Student: A tryptophan on a helix of the bacterial protein TnpA sits amid several side chains of a designed, 89-residue minibinder.

The target, TnpA: MAILINLLTALLFHCSPNPFIAVRVLGLRQGGISEETQNDSCEKILAPTEWKLLWVKLEGKPLPSQTPTLKWACLKLAKLGRWYDSKRTGRPGWVVMWDGWFRLQDMVEGYLVMKSLDQEI

The starting binder: SALTAMRVMRILVRALRRYDDIEEAMEYVLNNMNEEQRKLFNKVVDYVKENYPGVKTLEEVIEVEESSDDPVFQIGPEIAYLVVVIAQQ

Predicted starting complex, target first:
């Protein structure tokens, strides 16, 4: 029953030494929509660079004094993936979560490239 | 490699973002993989053919995913359905 789902995850597993990425995307969505976990720190799943870039891109404000929640991270990652909650479910779908994840990782990579250039003389 | 697996996932996601029609999404996937990506993807396709020859519809995919409690192995029913449609051609 779970083997089809496991096979699609095994696309990541067979060729990825890091099945961790699928777990992170899943954890953001499931952790962000669950009443039990939605108020946990987003740093449970996101590195500081990741949530800070997401914040600056989507909030356009100075960084907050308190680390944002998993609910915030879930909804903003979906927004980065151009989520349109037209049916007002409040629960982003998997495709927009993955799309947002890839866009976030592109932003992190861009940041790291620029950081490395600033360190060269 | 991990980069190849992520590139395959990006292609699947992009197809579903660009096309509402599953046949158009399938054509996008099949036309946008390089040799390394196709080799990896074909391993998944072959596994689906061998182990799930009877799973063909989105409803059947959803039923399989609804029986799973492990969030580690859920990547989304629409992505799974696209793979299944390709595999059962």
């Amino acid at each position: 029953m779970a083997i089809l789902i496991n096979l699609l995850t095994a696309l990541l597993f067979h060729c990825s030494p890091n099945p961790f990425i699928a777990v992170r995307v899943l954890g953001l969505r499931q952790g962000g929509i669950s009443e039990e976990t939605q108020n946990d720190s987003c740093e449970k799943i996101l590195a500081p660079t990741e949530w800070k870039l997401l914040w600056v891109k989507l909030e356009g404000k100075p960084l907050p004094s308190q680390t944002p929640t998993l609910k915030w991270a879930c909804l903003k990652l979906a927004k980065l993936g151009r989520w349109y909650d037209s049916k007002r479910t409040g629960r982003p779908g998997w495709v927009v979560m993955w799309d947002g994840w890839f866009r976030l990782q592109d932003m992190v990579e861009g940041y790291l490239v620029m950081k490395s250039l600033d360190q060269e003389i | 490699s991990a980069l190849t697996a992520m590139r395959v996932m990006r292609i699947l996601v992009r197809a579903l973002r660009r096309y509402d029609d599953i046949e158009e999404a399938m054509e996008y996937v099949l036309n946008n993989m390089n040799e390394e990506q196709r080799k990896l993807f074909n391993k998944v396709v072959d596994y689906v053919k061998e182990n799930y020859p009877g799973v063909k519809t989105l409803e059947e995919v959803i039923e399989v995913e609804e029986s799973s409690d492990d969030p580690v192995f859920q990547i989304g029913p629409e992505i799974a359905y696209l793979v299944v449609v390709i595999a059962q051609q």

How do they meet?

Tutor: The structures here are computed, so every effect on binding is a prediction, not a measurement. That tryptophan is target W98. Binder M9, V13 and I79 lie against it, and the backbone of binder I75 hydrogen-bonds to it. On the binder's first helix, R10 and R17 form salt bridges with target D106 and D99, respectively. Each mutant edits the best binder so far, the baseline.

Student: Binder G76, in a loop, grazes target W94. Is G76M likely to improve, impair or maintain binding?

Tutor: Likely to impair it greatly. The mutant has no reliable placement on the target. Methionine may not fit here, or the loop may need a backbone shape that glycine adopts more easily.

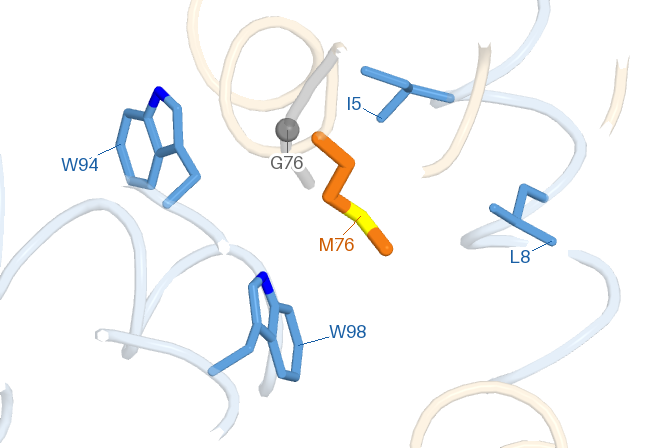
G76M near target W94 and W98, with the old side chain gray, the new one orange and target residues blue. These views use one predicted model apiece and draw its polar contacts as dashes; the description keeps to bonds found in a majority of the models.

Student: Binder A2, in helix 1, rests on target S16. Should I expect A2M to change binding?

Tutor: Expect it to stay about the same. The binder shifts and methionine meets target F13, apparently trading one contact for another.

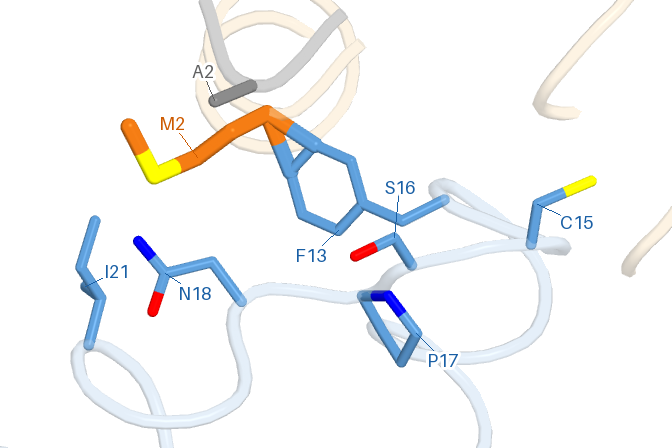
A2M with target F13, S16 and I21.

Student: Binder V64 in helix 4, and F73 and Q74 in helix 5, have no consistent target contact. Does V64A/F73E/Q74E hold on as well as the baseline?

Tutor: No, it is predicted to hold far less well, with no clear bound arrangement. The contacts don't explain this, though losing two hydrophobic side chains might unsettle the binder's fold.

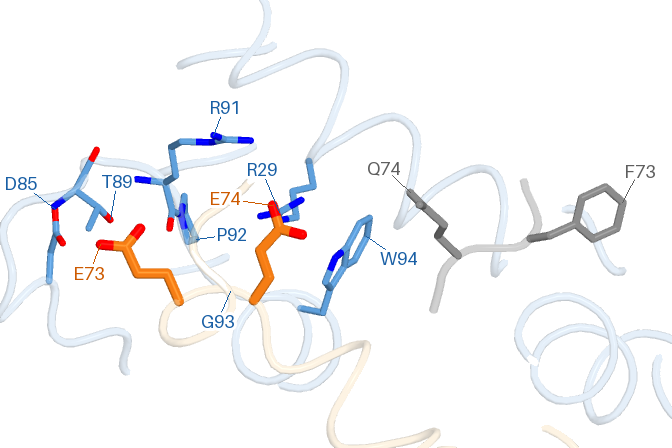
F73E and Q74E overlaid on the earlier pose, near target R29, R91 and W94.

Student: Binder V13, in helix 1, sits against target W98, D99 and F102, while binder S1 and V64 lack steady partners. Judge S1V/V13M/V64F: does binding drop?

Tutor: Yes, predicted binding drops steeply, and no dependable pose emerges. Methionine may overfill valine's space, but the other edits could contribute.

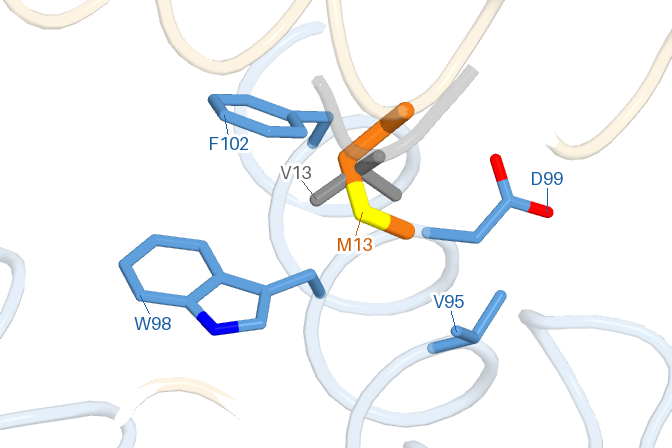
V13M among target V95, W98, D99 and F102.

Student: Binder M9, in helix 1, touches target W98 and F102. Binder V44, in helix 3, touches target L11, and binder F73 has no regular partner. Does M9F/V44I/F73L impair binding?

Tutor: Yes, modelled binding is impaired. F9 keeps both aromatic partners, I44 only brushes target L8, and L73 grazes target F13. Binder R17 gains packing against target D99. The lost L11 contact or a stiffer ring at position 9 could be responsible.

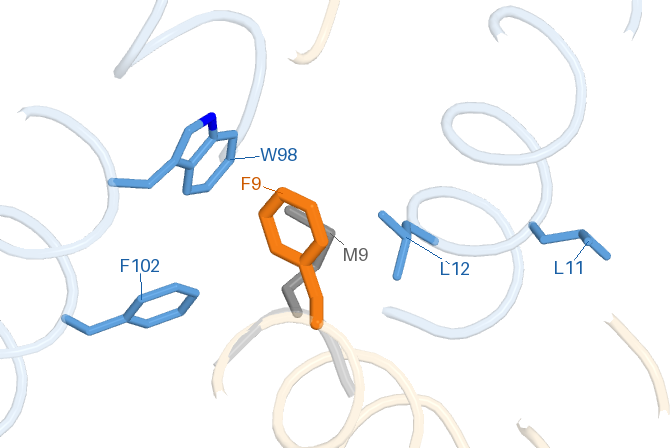
M9F beside target L11, W98 and F102.

Student: Binder L12, Y47 and E65, in helices 1, 3 and 4, make no lasting target contact. How does L12F/Y47E/E65Y stack up against the baseline?

Tutor: Roughly level in the prediction. E47 reaches target L7 and Y65 reaches target I5, so additional contacts need not bring a net gain.

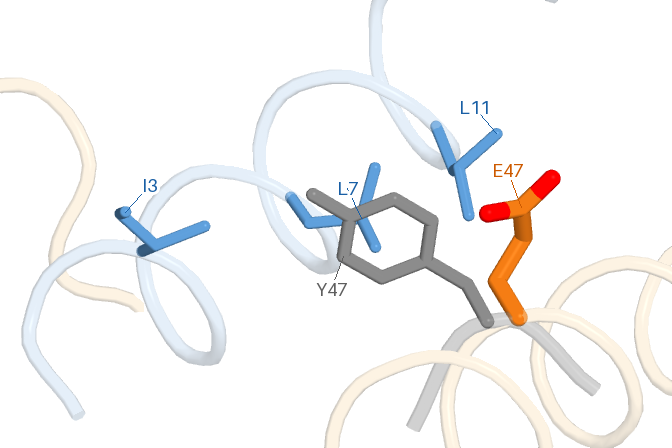
Y47E with target I3, L7 and L11.

Student: Binder L16, in helix 1, leans on target V95, while binder V64 and F73 have no steady partners. What is your estimate for L16A/V64A/F73L?

Tutor: It likely impairs binding, and the binder's placement becomes uncertain. All three edits shrink hydrophobic side chains, which could leave gaps at the interface or within the binder.

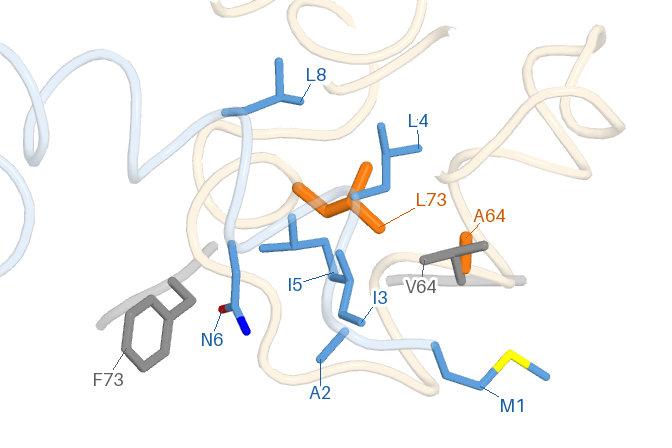
F73L and V64A overlaid on the earlier pose, near target L4, I5 and L8.

Student: Binder M9 lies against target W98 and F102. Would M9R leave binding intact, or change it?

Tutor: Change it, much for the worse, by prediction. No convincing complex forms. Arginine probably puts a charge in a hydrophobic patch, where shedding its surrounding water is costly.

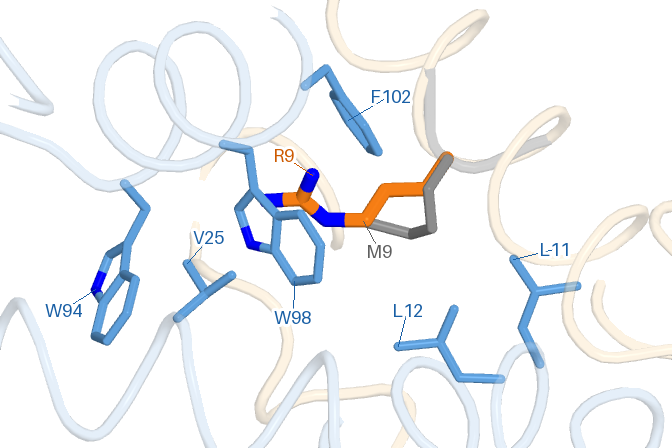
M9R overlaid on the earlier pose, among target L11, L12, W98 and F102.

Student: Back to binder A2, on target S16. Does the A2I mutant still hold on as well?

Tutor: Yes, about as well, as modelled. Isoleucine keeps that contact, while the pose shifts and binder V13 loses target F102. Position 2 seems to tolerate extra bulk.

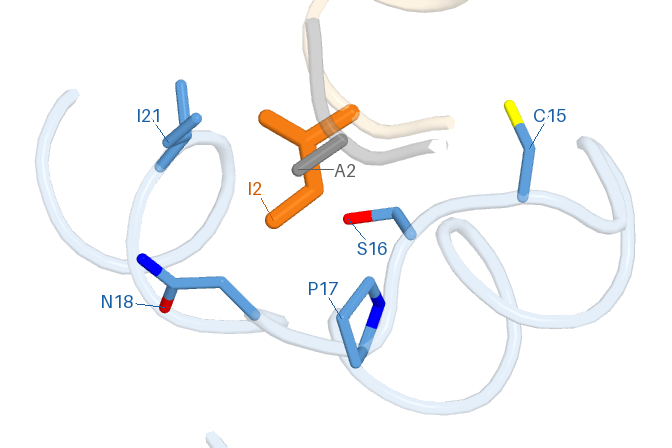
A2I near target S16, P17 and I21.

Student: Binder E65, in helix 4, has no stable target contact. Does binding drop with E65Y alone?

Tutor: No, predicted binding climbs, and this becomes the baseline. The binder repositions, setting Y65 against target W94, while binder L40 loses its packing on target L11. An aromatic ring plausibly suits tryptophan better than a carboxylate does. The earlier companions, L12F and Y47E, apparently masked this benefit, singly or together.

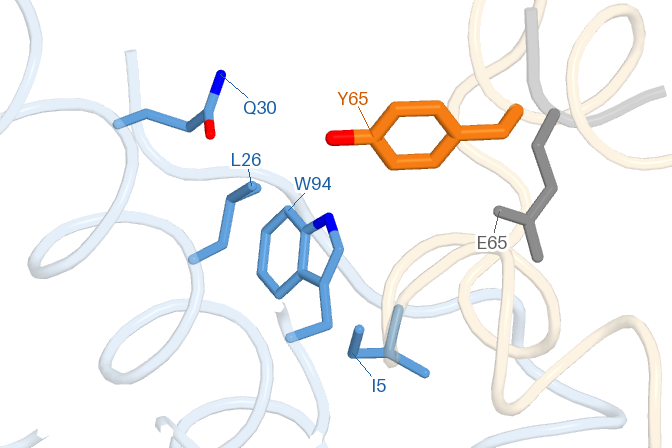
E65Y with target L26, Q30 and W94.

Student: Binder A2 now touches target C15, and binder G76 skims target W94. Binder R17 hydrogen-bonds to the backbone of target G81 and R82, lies on target V95 and pairs with target D99. Does A2Q/R17K/G76V impair binding?

Tutor: Yes, severely in the prediction, leaving no trustworthy pose. Both mutants replacing G76 fare very badly, which suggests glycine matters, but the lost arginine or A2Q may share the blame.

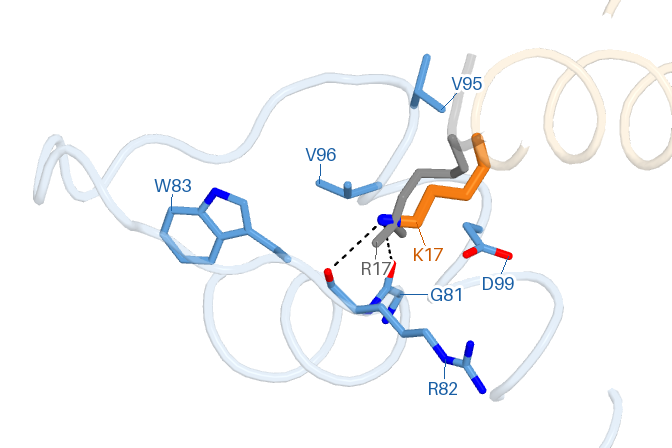
R17K beside target G81, R82, V95 and D99.

Student: Binder D69 sits in a loop without a regular target partner. How does D69F compare with the baseline?

Tutor: Computed binding is roughly level. The pose moves, but phenylalanine finds no steady partner either, so its ring seems to add little.

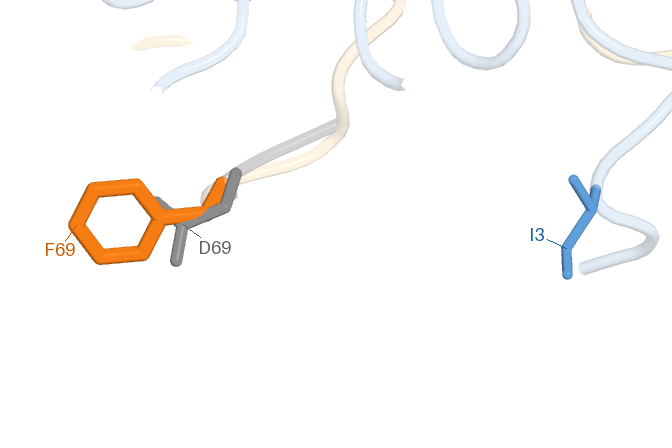
D69F with target I3.

Student: Binder E78, in helix 6, rests against target W94. Would E78P improve, impair or maintain binding?

Tutor: Likely improve it, so E78P joins E65Y in the baseline. Proline stays against W94 in an adjusted pose. Its nonpolar ring may suit the tryptophan's face, and near the start of a helix proline can stiffen the backbone without breaking the helix.

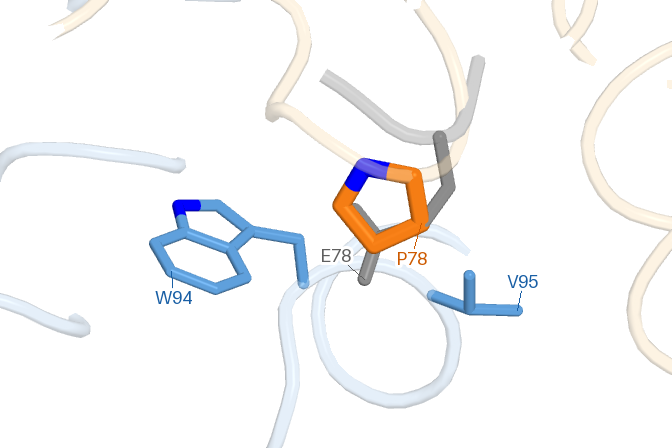
E78P beside target W94 and V95.

Student: Three binder contacts are now faint: A2 with target L11, L40 in helix 3 with target N6, and P71 in helix 5 with target L8 and T9. Should I expect A2M/L40G/P71E to change binding?

Tutor: Expect a large change for the worse. The binder shifts, M2 meets target I21 and binder M6 gains target Q105, but G40 and E71 have no steady contacts. Glycine may weaken helix 3, or losing proline may loosen helix 5.

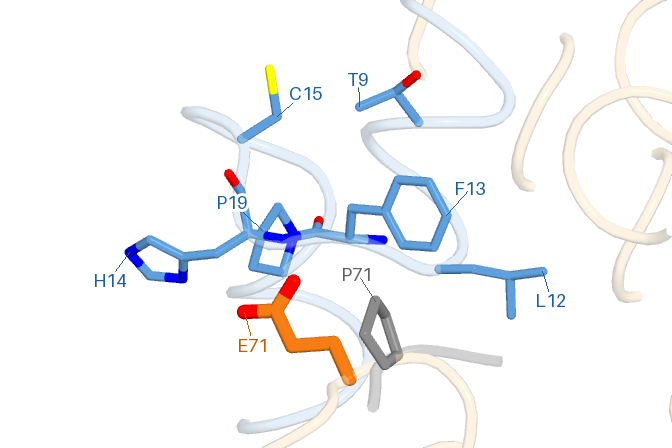
P71E near target T9, L12 and F13.

Student: Binder R17 still engages target G81, R82, V95 and D99. With R17K alone, does the binder hold on as well?

Tutor: No, it is predicted to hold less well. Lysine keeps the D99 salt bridge, the V95 contact and the hydrogen bond to G81, but loses the one to R82. Charge alone seems insufficient: arginine's branched tip can donate hydrogen bonds across a wider span.

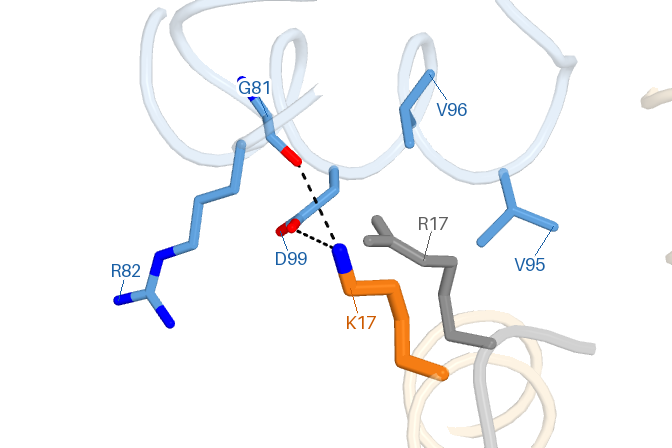
R17K with target G81, R82, V95 and D99.

Student: Binder A2 brushes target L11, binder Q74 brushes target A22 and L26, and binder L58, in helix 4, has no steady partner. Judge A2M/L58K/Q74K: does binding drop?

Tutor: No, modelled binding climbs, and all three edits enter the baseline. In a shifted pose, M2 lies against target F13 and H14, and K74 against target L26, perhaps through lysine's hydrocarbon stem. Either contact could help, but no edit is isolated here, and A2M alone makes little difference to the starting design.

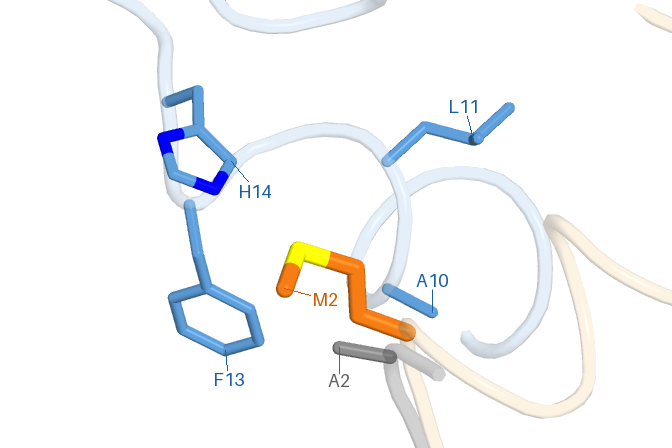
A2M among target A10, L11, F13 and H14.

Student: Binder M6, in helix 1, lightly touches target L11 and F102, and binder L40 grazes target L7. Binder R17 keeps its network around target D99. Does M6S/R17E/L40H impair binding?

Tutor: Yes, predicted binding is impaired. The binder moves, with S6 only skimming target P17, N18 and F102, and H40 skimming target H14, S16 and P17. E17 loses the backbone hydrogen bonds and puts a negative charge near D99. That repulsion is a plausible cause, though the other edits may matter.

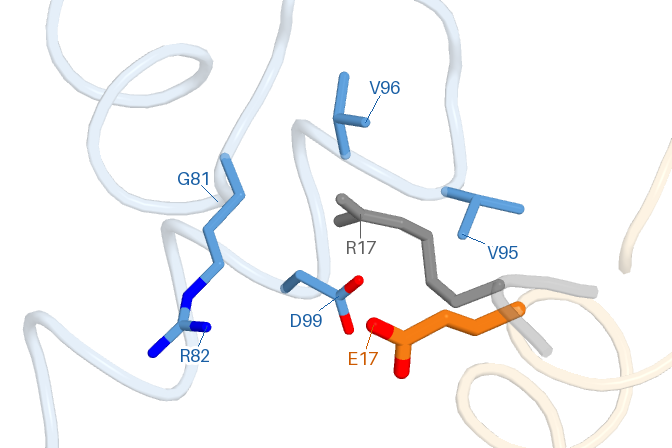
R17E near target G81, R82 and D99.

Student: Binder Y47, in helix 3, now rests on target L4. Where does Y47F stand against the baseline?

Tutor: About level, as computed. Phenylalanine meets target L8 instead, suggesting that the hydroxyl is dispensable beside these leucines.

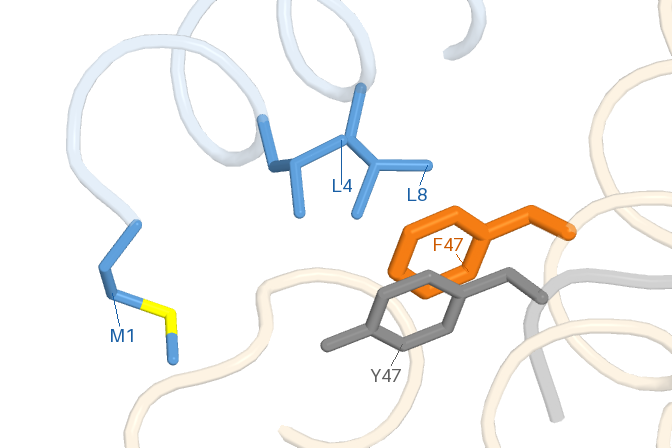
Y47F with target M1, L4 and L8.

Student: Binder S1, at the chain's tip, grazes target A10. Binder V44 now lacks a steady partner, and binder Y47 touches target L4. What is your estimate for S1W/V44F/Y47V?

Tutor: It likely impairs binding. W1 only brushes target A10 and L11, F44 finds no partner, and V47 meets target I5. Elsewhere, binder K74 and I75 lose their packing on target L26 and W98, respectively. Redistributing bulk in helix 3 may disturb how helix 5 sits.

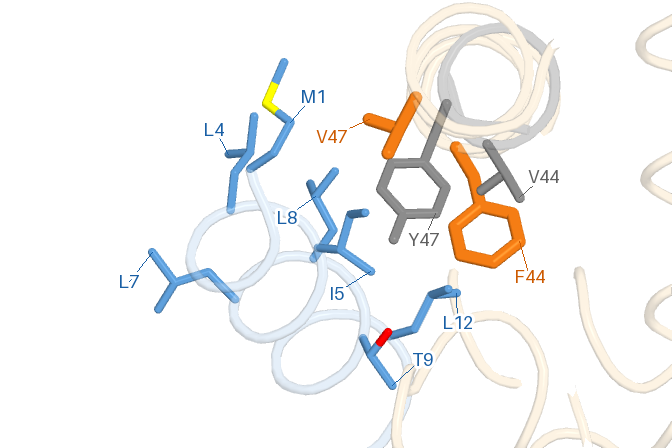
Y47V and V44F near target L4, I5, L7 and L8.

Student: Which design comes out best overall?

Tutor: The one carrying A2M/L58K/E65Y/Q74K/E78P. It is predicted to bind far better than the start, with a confidently modelled interface.

Its sequence: SMLTAMRVMRILVRALRRYDDIEEAMEYVLNNMNEEQRKLFNKVVDYVKENYPGVKTKEEVIEVYESSDDPVFKIGPPIAYLVVVIAQQ

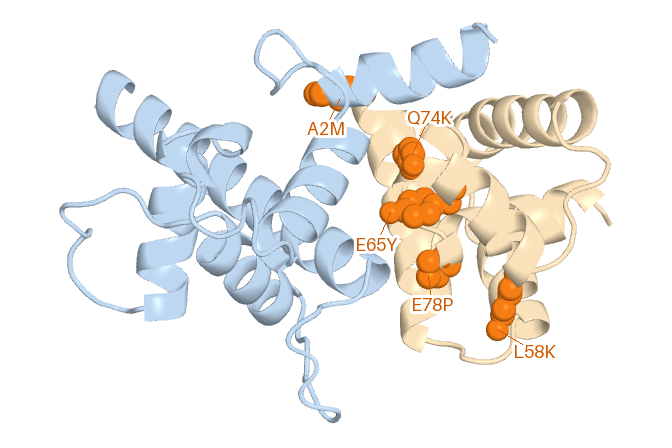
The final complex, with the target pale blue, the binder pale orange and side chains that differ from the start as orange spheres.

Student: So what does this target want from a binder?

Tutor: The predictions favor nonpolar cover for target W94, V95, W98 and F102. Binder M9 and a compact V13 lie on W98 and F102, binder L16 covers V95, and binder I75 and I79 add packing on W98. Around W94, the binder offers Y65, P77 and P78. Replacing glutamate with tyrosine at 65 and with proline at 78 are the gains traceable to single edits.

Beside that patch, they favor arginine at binder position 17, which reaches both target D99 and the backbone of target G81 and R82. Binder R10 pairs with target D106, though no mutant tests it. Around the edges, binder M2 on target F13 and H14, and binder K74 on target L26, are favored only as a group with L58K. Either tyrosine or phenylalanine serves at binder position 47.

The predictions disfavor arginine at binder position 9, methionine in place of G76, and even the conservative lysine at 17. With less certainty, because the edits come in combination, they also argue against an acid facing target D99, extra bulk at binder position 13, and stripping hydrophobic side chains from the binder's helices, even those with little target contact.